An isoleucine projecting from a largely nonpolar loop was the landmark of this site on the DUF2147 domain-containing protein of Granulibacter bethesdensis. A second isoleucine, a leucine and a phenylalanine shared its loop, with a tyrosine and a glutamate on nearby strands and a basic turn to one side.

Target sequence: MIRMLSASCLNHMRCRLLQGALMAALILMPCRGWSAEPDPLLGPWLTQDREAVIELVQCKPRSDRSGQLGLCGRIKGITLDHPDDPMPVDVWGRPQCGETIIETGPRDADGHWPGRILDPRKGSWYSVSLWIGPDGNLRVRGYIGISLFGETQSWTRYHGRLRTDCLMQRMAKAD

The starting design, a helical minibinder of 68 residues: MTNRERLAEMLERLDAKFGEAFEERVRAYFAAKGLTKGEFFRTWMADDGEEAIEEMMEHLDEVEEELS

Co-folded model of the target and the binder:
Amino acid sequence: MIRMLSASCLNHMRCRLLQGALMAALILMPCRGWSAEPDPLLGPWLTQDREAVIELVQCKPRSDRSGQLGLCGRIKGITLDHPDDPMPVDVWGRPQCGETIIETGPRDADGHWPGRILDPRKGSWYSVSLWIGPDGNLRVRGYIGISLFGETQSWTRYHGRLRTDCLMQRMAKAD
Amino acid sequence: MTNRERLAEMLERLDAKFGEAFEERVRAYFAAKGLTKGEFFRTWMADDGEEAIEEMMEHLDEVEEELS
């Protein structure tokens, strides 16, 4: 009996496989809580012009009352135009090294991190949105008003040394 | 309040109010100037960008009047 014998033997094997698949699915359901895995945006990023490294960490931004974490970006690497130049300060005379220049709110429905970025030379904040592109690079879109009116930079993961004084060697550009 | 901040508020407000009609007018303005949106952003962010910001805000006032 093809169907009944297959149903009997396969029923035991299929029932165990189906029950095993259901148990595996139930086990995998708790793994959905793994959405709290480290965000791929975290860590050090080399700016597009290769002049600085900005480290992203989770933080509670001062301007956000939702209680949800955002991202903070701190200057962790600075190149000097000339070796004798002093380490740069912002417009208020504070060291740029270690300064928080990016603050975001929580991730939005599009998977982006909207926030603000400081130009430390001018002391002005402007709007920014951060996300990981398909190439694994960090997209940093600065804009005025709405995101349509802006420009996107791509920052690359930084793998080099981070000094406590933020001094870094100028990286060679690819021609 | 800086003019850059005023420009940002105007862009947000007009986009919310007029949508695609507003975006078409701004796109035409950029085309007439021969610059991309990114080039305009960099112009508005530049140290000497104040005149470009003021010119844009005057244009946006005209666009708002025409679309109203």

All structures and outcomes here were computed, so the rankings reflect predicted interfaces and no measured affinity. Residues numbered above 100 belong to the target, and the rest to the binder.

Trial 1 made F41→Q in the starting design, and the variant ranked lower. From helix 3, F41 had lain against target Y126, G142, Y143, I144, G150 and E151. With glutamine, the binder could not be placed reliably. A flexible amide was probably a poor substitute for a flat ring over this glycine-rich surface.

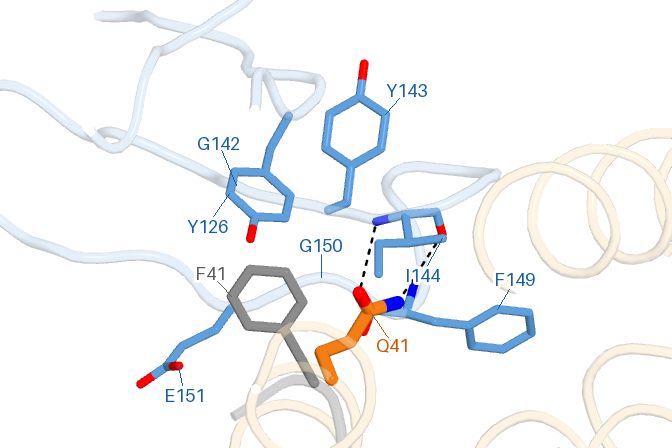
F41→Q near target Y126, I144 and F149, with the old side chain gray, the new one orange and target residues blue. In every panel, a dashed line is a polar contact in that particular model; only those that persist from model to model count as bonds in the text.

Trial 2, L7→V/E23→D/K37→Y, gave a poorer predicted binder. L7 had touched target I144, while E23 and K37 had flanked target L148. Two side chains became shorter and one bulkier, but the resulting pose was uncertain and no single substitution could be blamed.

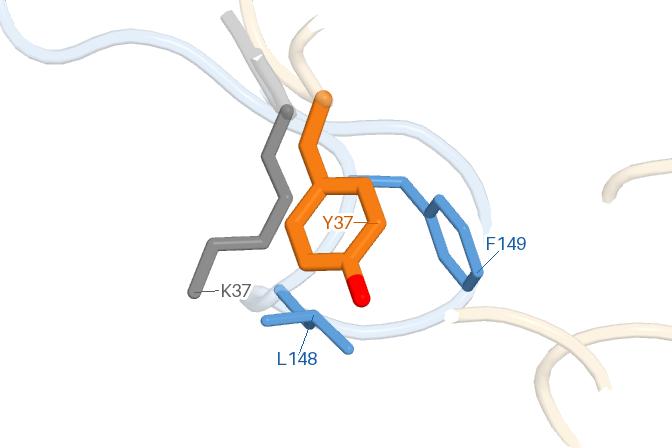
K37→Y beside target L148 and F149.

In trial 3, D15→Y/V26→S/M45→D was far inferior by the score. D15 had met target I146, V26 had met F149, and M45 had covered Y126 and I144 while making a backbone hydrogen bond to K122. No dependable complex emerged. Turning two nonpolar contacts polar at once may have been costly.

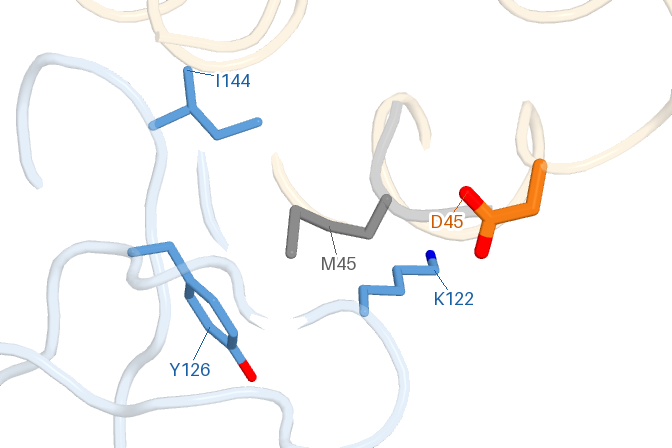
M45→D, overlaid on the earlier pose, with target K122, Y126 and I144.

Trial 4 tested F41→R, which was expected to reduce affinity. Arginine could in principle pair with target E151, but the model settled on no binding mode. The charge apparently did not make up for the ring's broad contact.

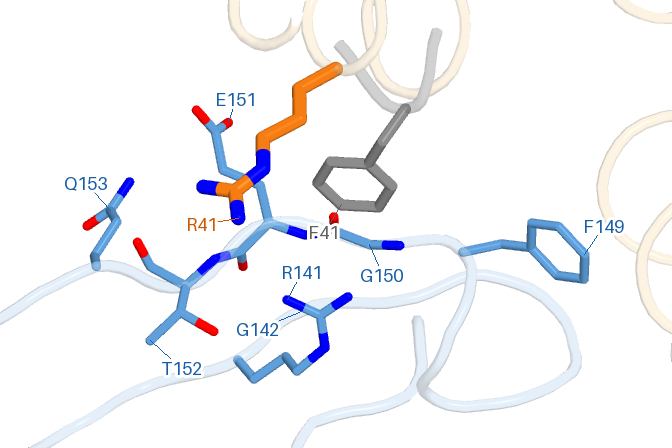
F41→R, overlaid on the earlier pose, near target G142, F149 and E151.

With R42→D, trial 5 was less likely to bind, by the model. R42, on helix 3, had formed a salt bridge with target E151. Although the new geometry was unresolved, aspartate plausibly replaced that attraction with repulsion between two acids.

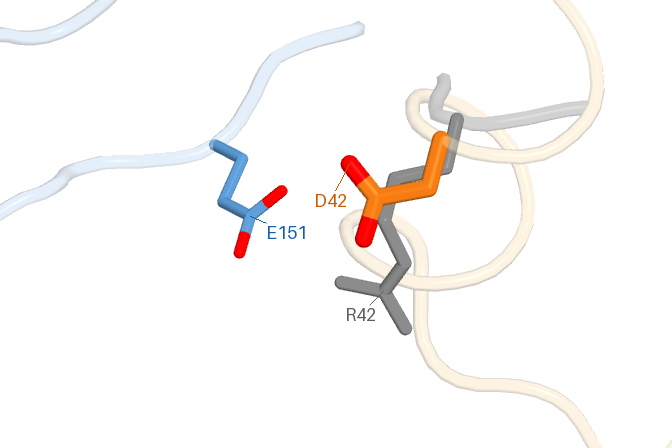
R42→D and target E151.

Trial 6, A8→H, ranked lower. The methyl group of A8, on helix 1, had rested against target I144. The variant lacked a trustworthy pose, perhaps because an imidazole needed more room than the gap between helix and loop allowed.

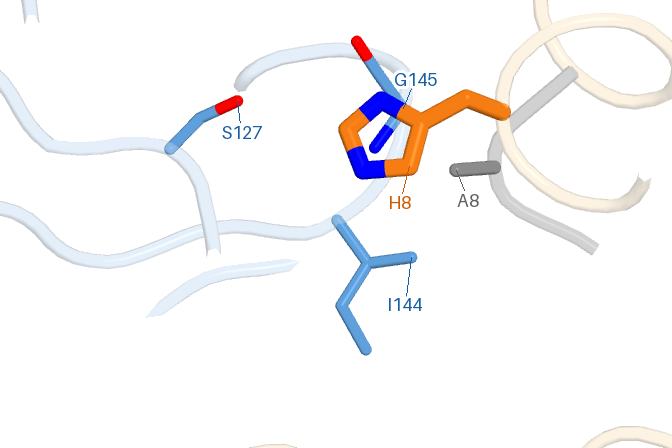
A8→H near target S127, I144 and G145.

Trial 7 combined K37→P/F41→R/W44→L and ranked about level with the start, which remained the running best. R41 lost the ring's contacts with target Y126 and G150, but lay along G142, Y143, I144 and F149 and formed a salt bridge with E151. L44 kept the contact with I144 and added F149, whereas P37 only grazed the loop around L148. On helix 2, V26 traded F149 for L148, which R27 also reached. Since F41→R alone had ranked lower, one or both companion substitutions seemed to compensate.

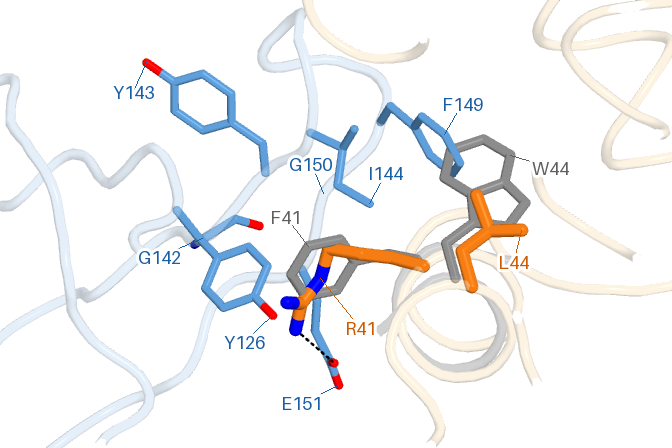
F41→R/W44→L among target Y126, I144, F149 and E151.

Trial 8, R4→L, was far superior by the score and became the running best. Near the start of helix 1, R4 had hydrogen-bonded to target S124 and touched I144, but its positive charge sat close to that of K122. Leucine fitted against S124 and I144 without the charge. Elsewhere, binder A46 gained a backbone hydrogen bond to K122 and D47 a salt bridge with R121, while M45 left I144. Relief of repulsion at the basic turn probably outweighed the lost hydrogen bond.

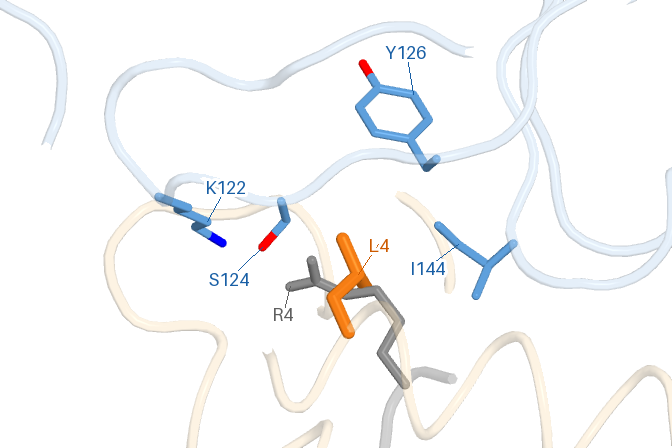
R4→L with target K122, S124, Y126 and I144.

Trial 9 made F41→R in the design now carrying L4, and gave a much poorer predicted binder. R41 paired with target E151, hydrogen-bonded to the F149 backbone and still touched I144, but no longer covered Y126, G142, Y143 or G150. Binder L7 also lost I144, though M45 regained it. The new polar bonds appeared to be worth much less than the broad packing they displaced.

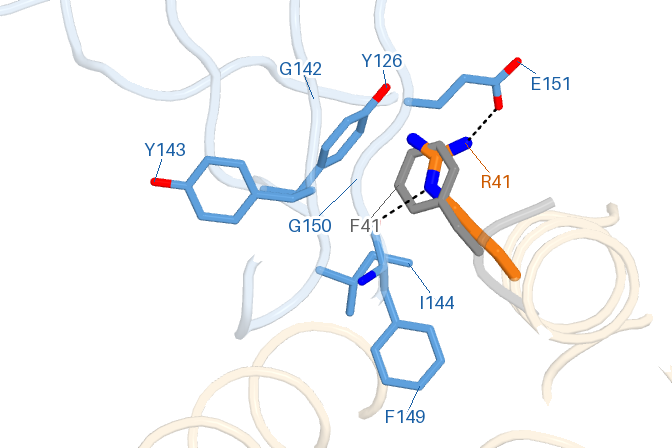
F41→R among target Y126, I144, F149 and E151.

In trial 10, D15→S/M45→R/D47→E was inferior by the score. S15 preserved the contact with target I146, and R45 stayed against Y126 and added a hydrogen bond to it. E47, however, only brushed R121, with which D47 had formed a salt bridge. That loss, or a new positive charge near the basic turn, could have accounted for the decline.

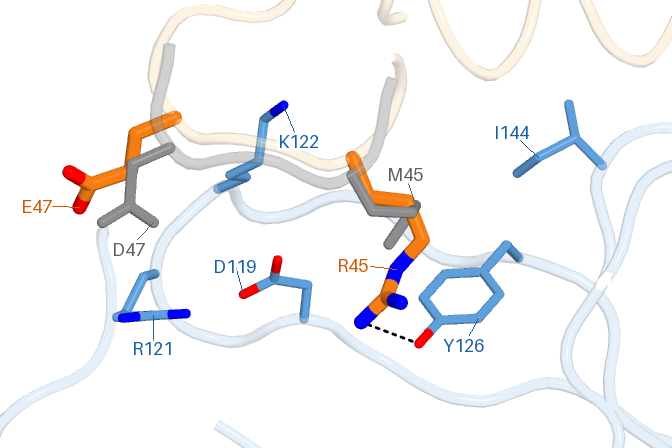
M45→R/D47→E near target R121, K122 and Y126.

Trial 11, A8→Y, was expected to reduce affinity sharply. A large ring replaced the methyl beside target I144, and the binder's placement became uncertain. As with histidine, crowding was the likely cause.

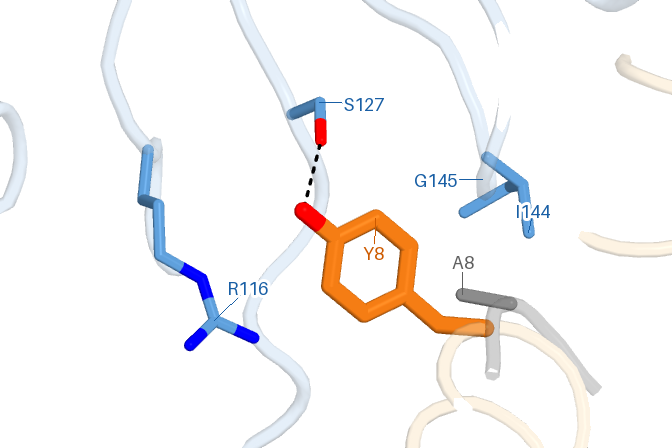
A8→Y near target R116, S127, I144 and G145.

Trial 12 introduced L11→F/F41→I/W44→M and ranked far lower. L11 and W44 had both contacted target I144 and F149, next to the surface covered by F41. All three replacements were hydrophobic, yet no reliable pose resulted, suggesting that shape mattered as well as nonpolar character. Their separate effects were unknown.

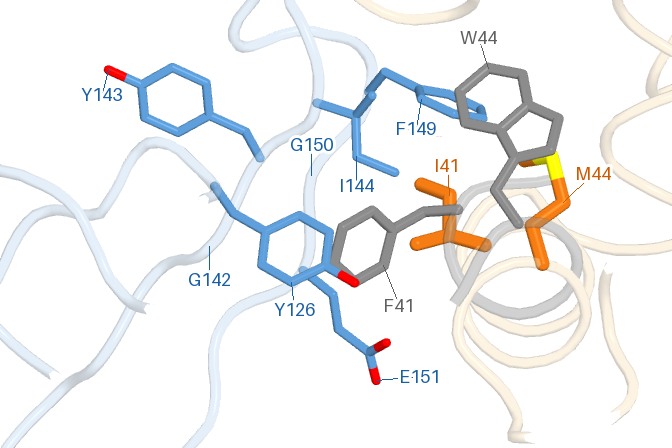
F41→I/W44→M with target Y126, I144 and F149.

The variant of trial 13, L4→F/D15→G/V26→E, was much less likely to bind, by the model. L4 had adjoined target S124 and I144, D15 had touched I146, and V26 had touched F149. The new contacts could not be read with confidence. Extra bulk at position 4, a helix-loosening glycine and an acid facing a phenyl ring were all possible liabilities.

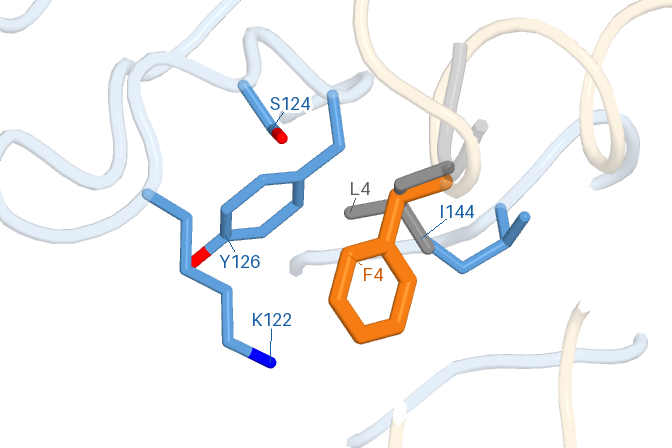
L4→F, overlaid on the earlier pose, with target K122, S124, Y126 and I144.

Trial 14, W44→F, left the ranking essentially unchanged and was not kept. Like tryptophan, phenylalanine contacted target I144 and F149 and made a backbone hydrogen bond to K122. The smaller ring seemed sufficient at this end of helix 3.

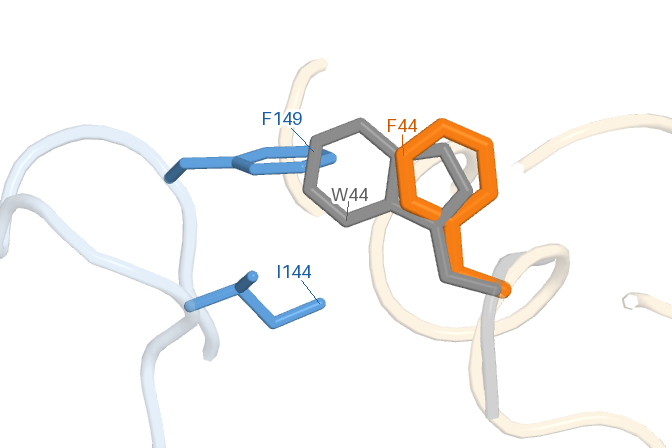
W44→F beside target I144 and F149, with the old binder overlaid on the new pose.

In trial 15, A8→M was far inferior by the score. The close fit of alanine against target I144 gave way to a complex the model could not define. Even a flexible, nonpolar side chain fared badly, which pointed to size as the difficulty.

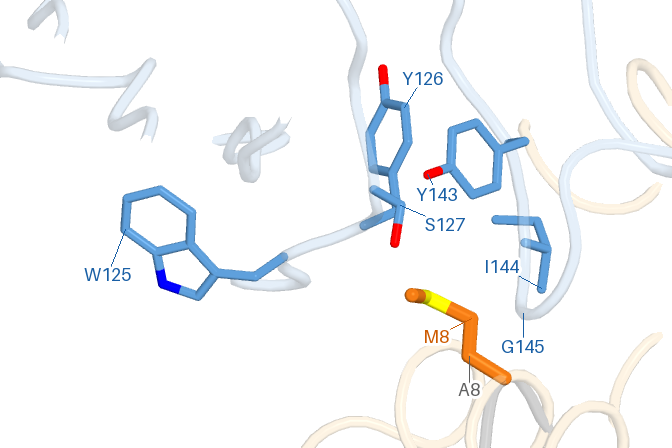
A8→M, overlaid on the earlier pose, near target W125, S127, I144 and G145.

Trial 16, A8→G, gave a better predicted binder and joined L4 in the running best. Where alanine had pressed on target I144, glycine only skimmed I144 and G145. No added contact explained the gain, and glycine usually destabilizes a helix. Leaving the loop more room was nevertheless an explanation consistent with the histidine, tyrosine and methionine results.

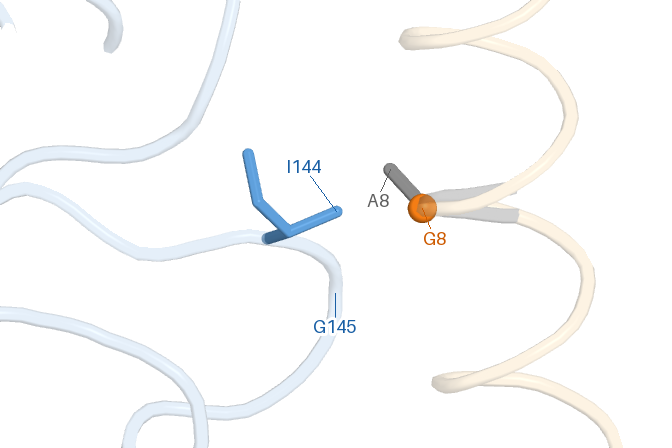
A8→G beside target I144 and G145, with the old binder overlaid on the new pose.

Trial 17, D15→F/K37→P/F40→M, was expected to enhance affinity, and all three substitutions were carried forward. F15 offered target I146 a nonpolar ring in place of a carboxylate. P37, early in helix 3 where proline is more easily accommodated, kept the contact with L148 and added F149. Position 40 had no consistent target contact before or after. Binder R27 also reached L148, while M45 lost its backbone hydrogen bond to K122. Better coverage of the hydrophobic loop was a plausible reason, though no substitution was tested alone.

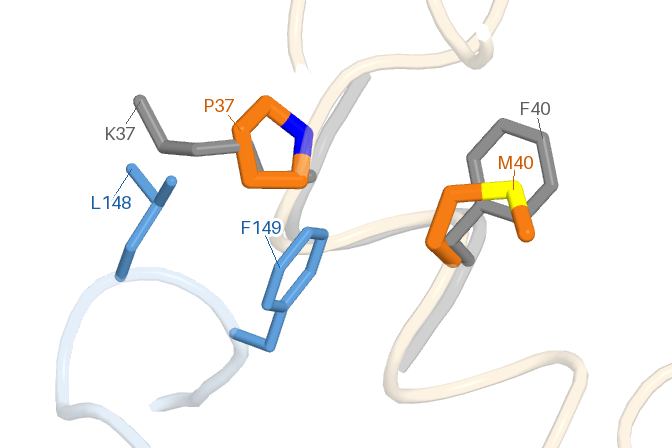
K37→P/F40→M with target L148 and F149.

Trial 18 made M45→D, which ranked about the same as the running best and was not adopted. Aspartate retained the contact with target Y126, hydrogen-bonded to it, and formed both a salt bridge and a backbone hydrogen bond with K122. It also approached the negative charge of target D119, and binder A46 lost its bond to K122. These changes may have cancelled out. The result also cautioned against blaming trial 3 on this substitution alone.

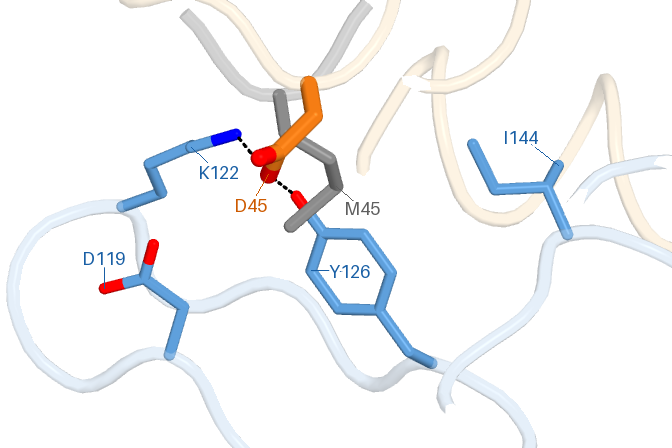
M45→D among target D119, K122, Y126 and I144.

The best design overall came from trial 17. It carried R4→L/A8→G/D15→F/K37→P/F40→M, ranked far higher than the start and had a confidently predicted interface.

Its sequence: MTNLERLGEMLERLFAKFGEAFEERVRAYFAAKGLTPGEMFRTWMADDGEEAIEEMMEHLDEVEEELS

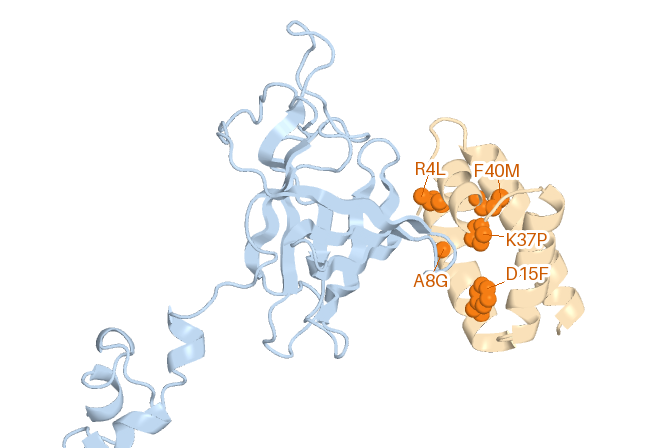
The whole final complex, with the target pale blue, the binder pale orange and side chains that differ from the start as orange spheres.

The predictions favored a binder that wrapped the target loop from I144 to F149 in nonpolar side chains. Binder L4, L7, L11 and W44 surrounded I144, while L11, V26, F30, P37 and W44 met F149. F15 against I146 and P37 against L148 were favored as part of a group with M40. Position 41 made the broadest contact and did best as phenylalanine, whereas position 44 accepted either tryptophan or phenylalanine. The single substitutions that helped were an uncharged, aliphatic leucine at position 4 and glycine at position 8.

At the rim, the predictions favored complementary charges, with binder R42 opposite target E151 and D47 opposite R121, and position 45 could be methionine or aspartate in the best design. They argued against positive charge near target K122, an acid facing E151, side chains larger than alanine at position 8, and trading the ring of F41 for polar bonds.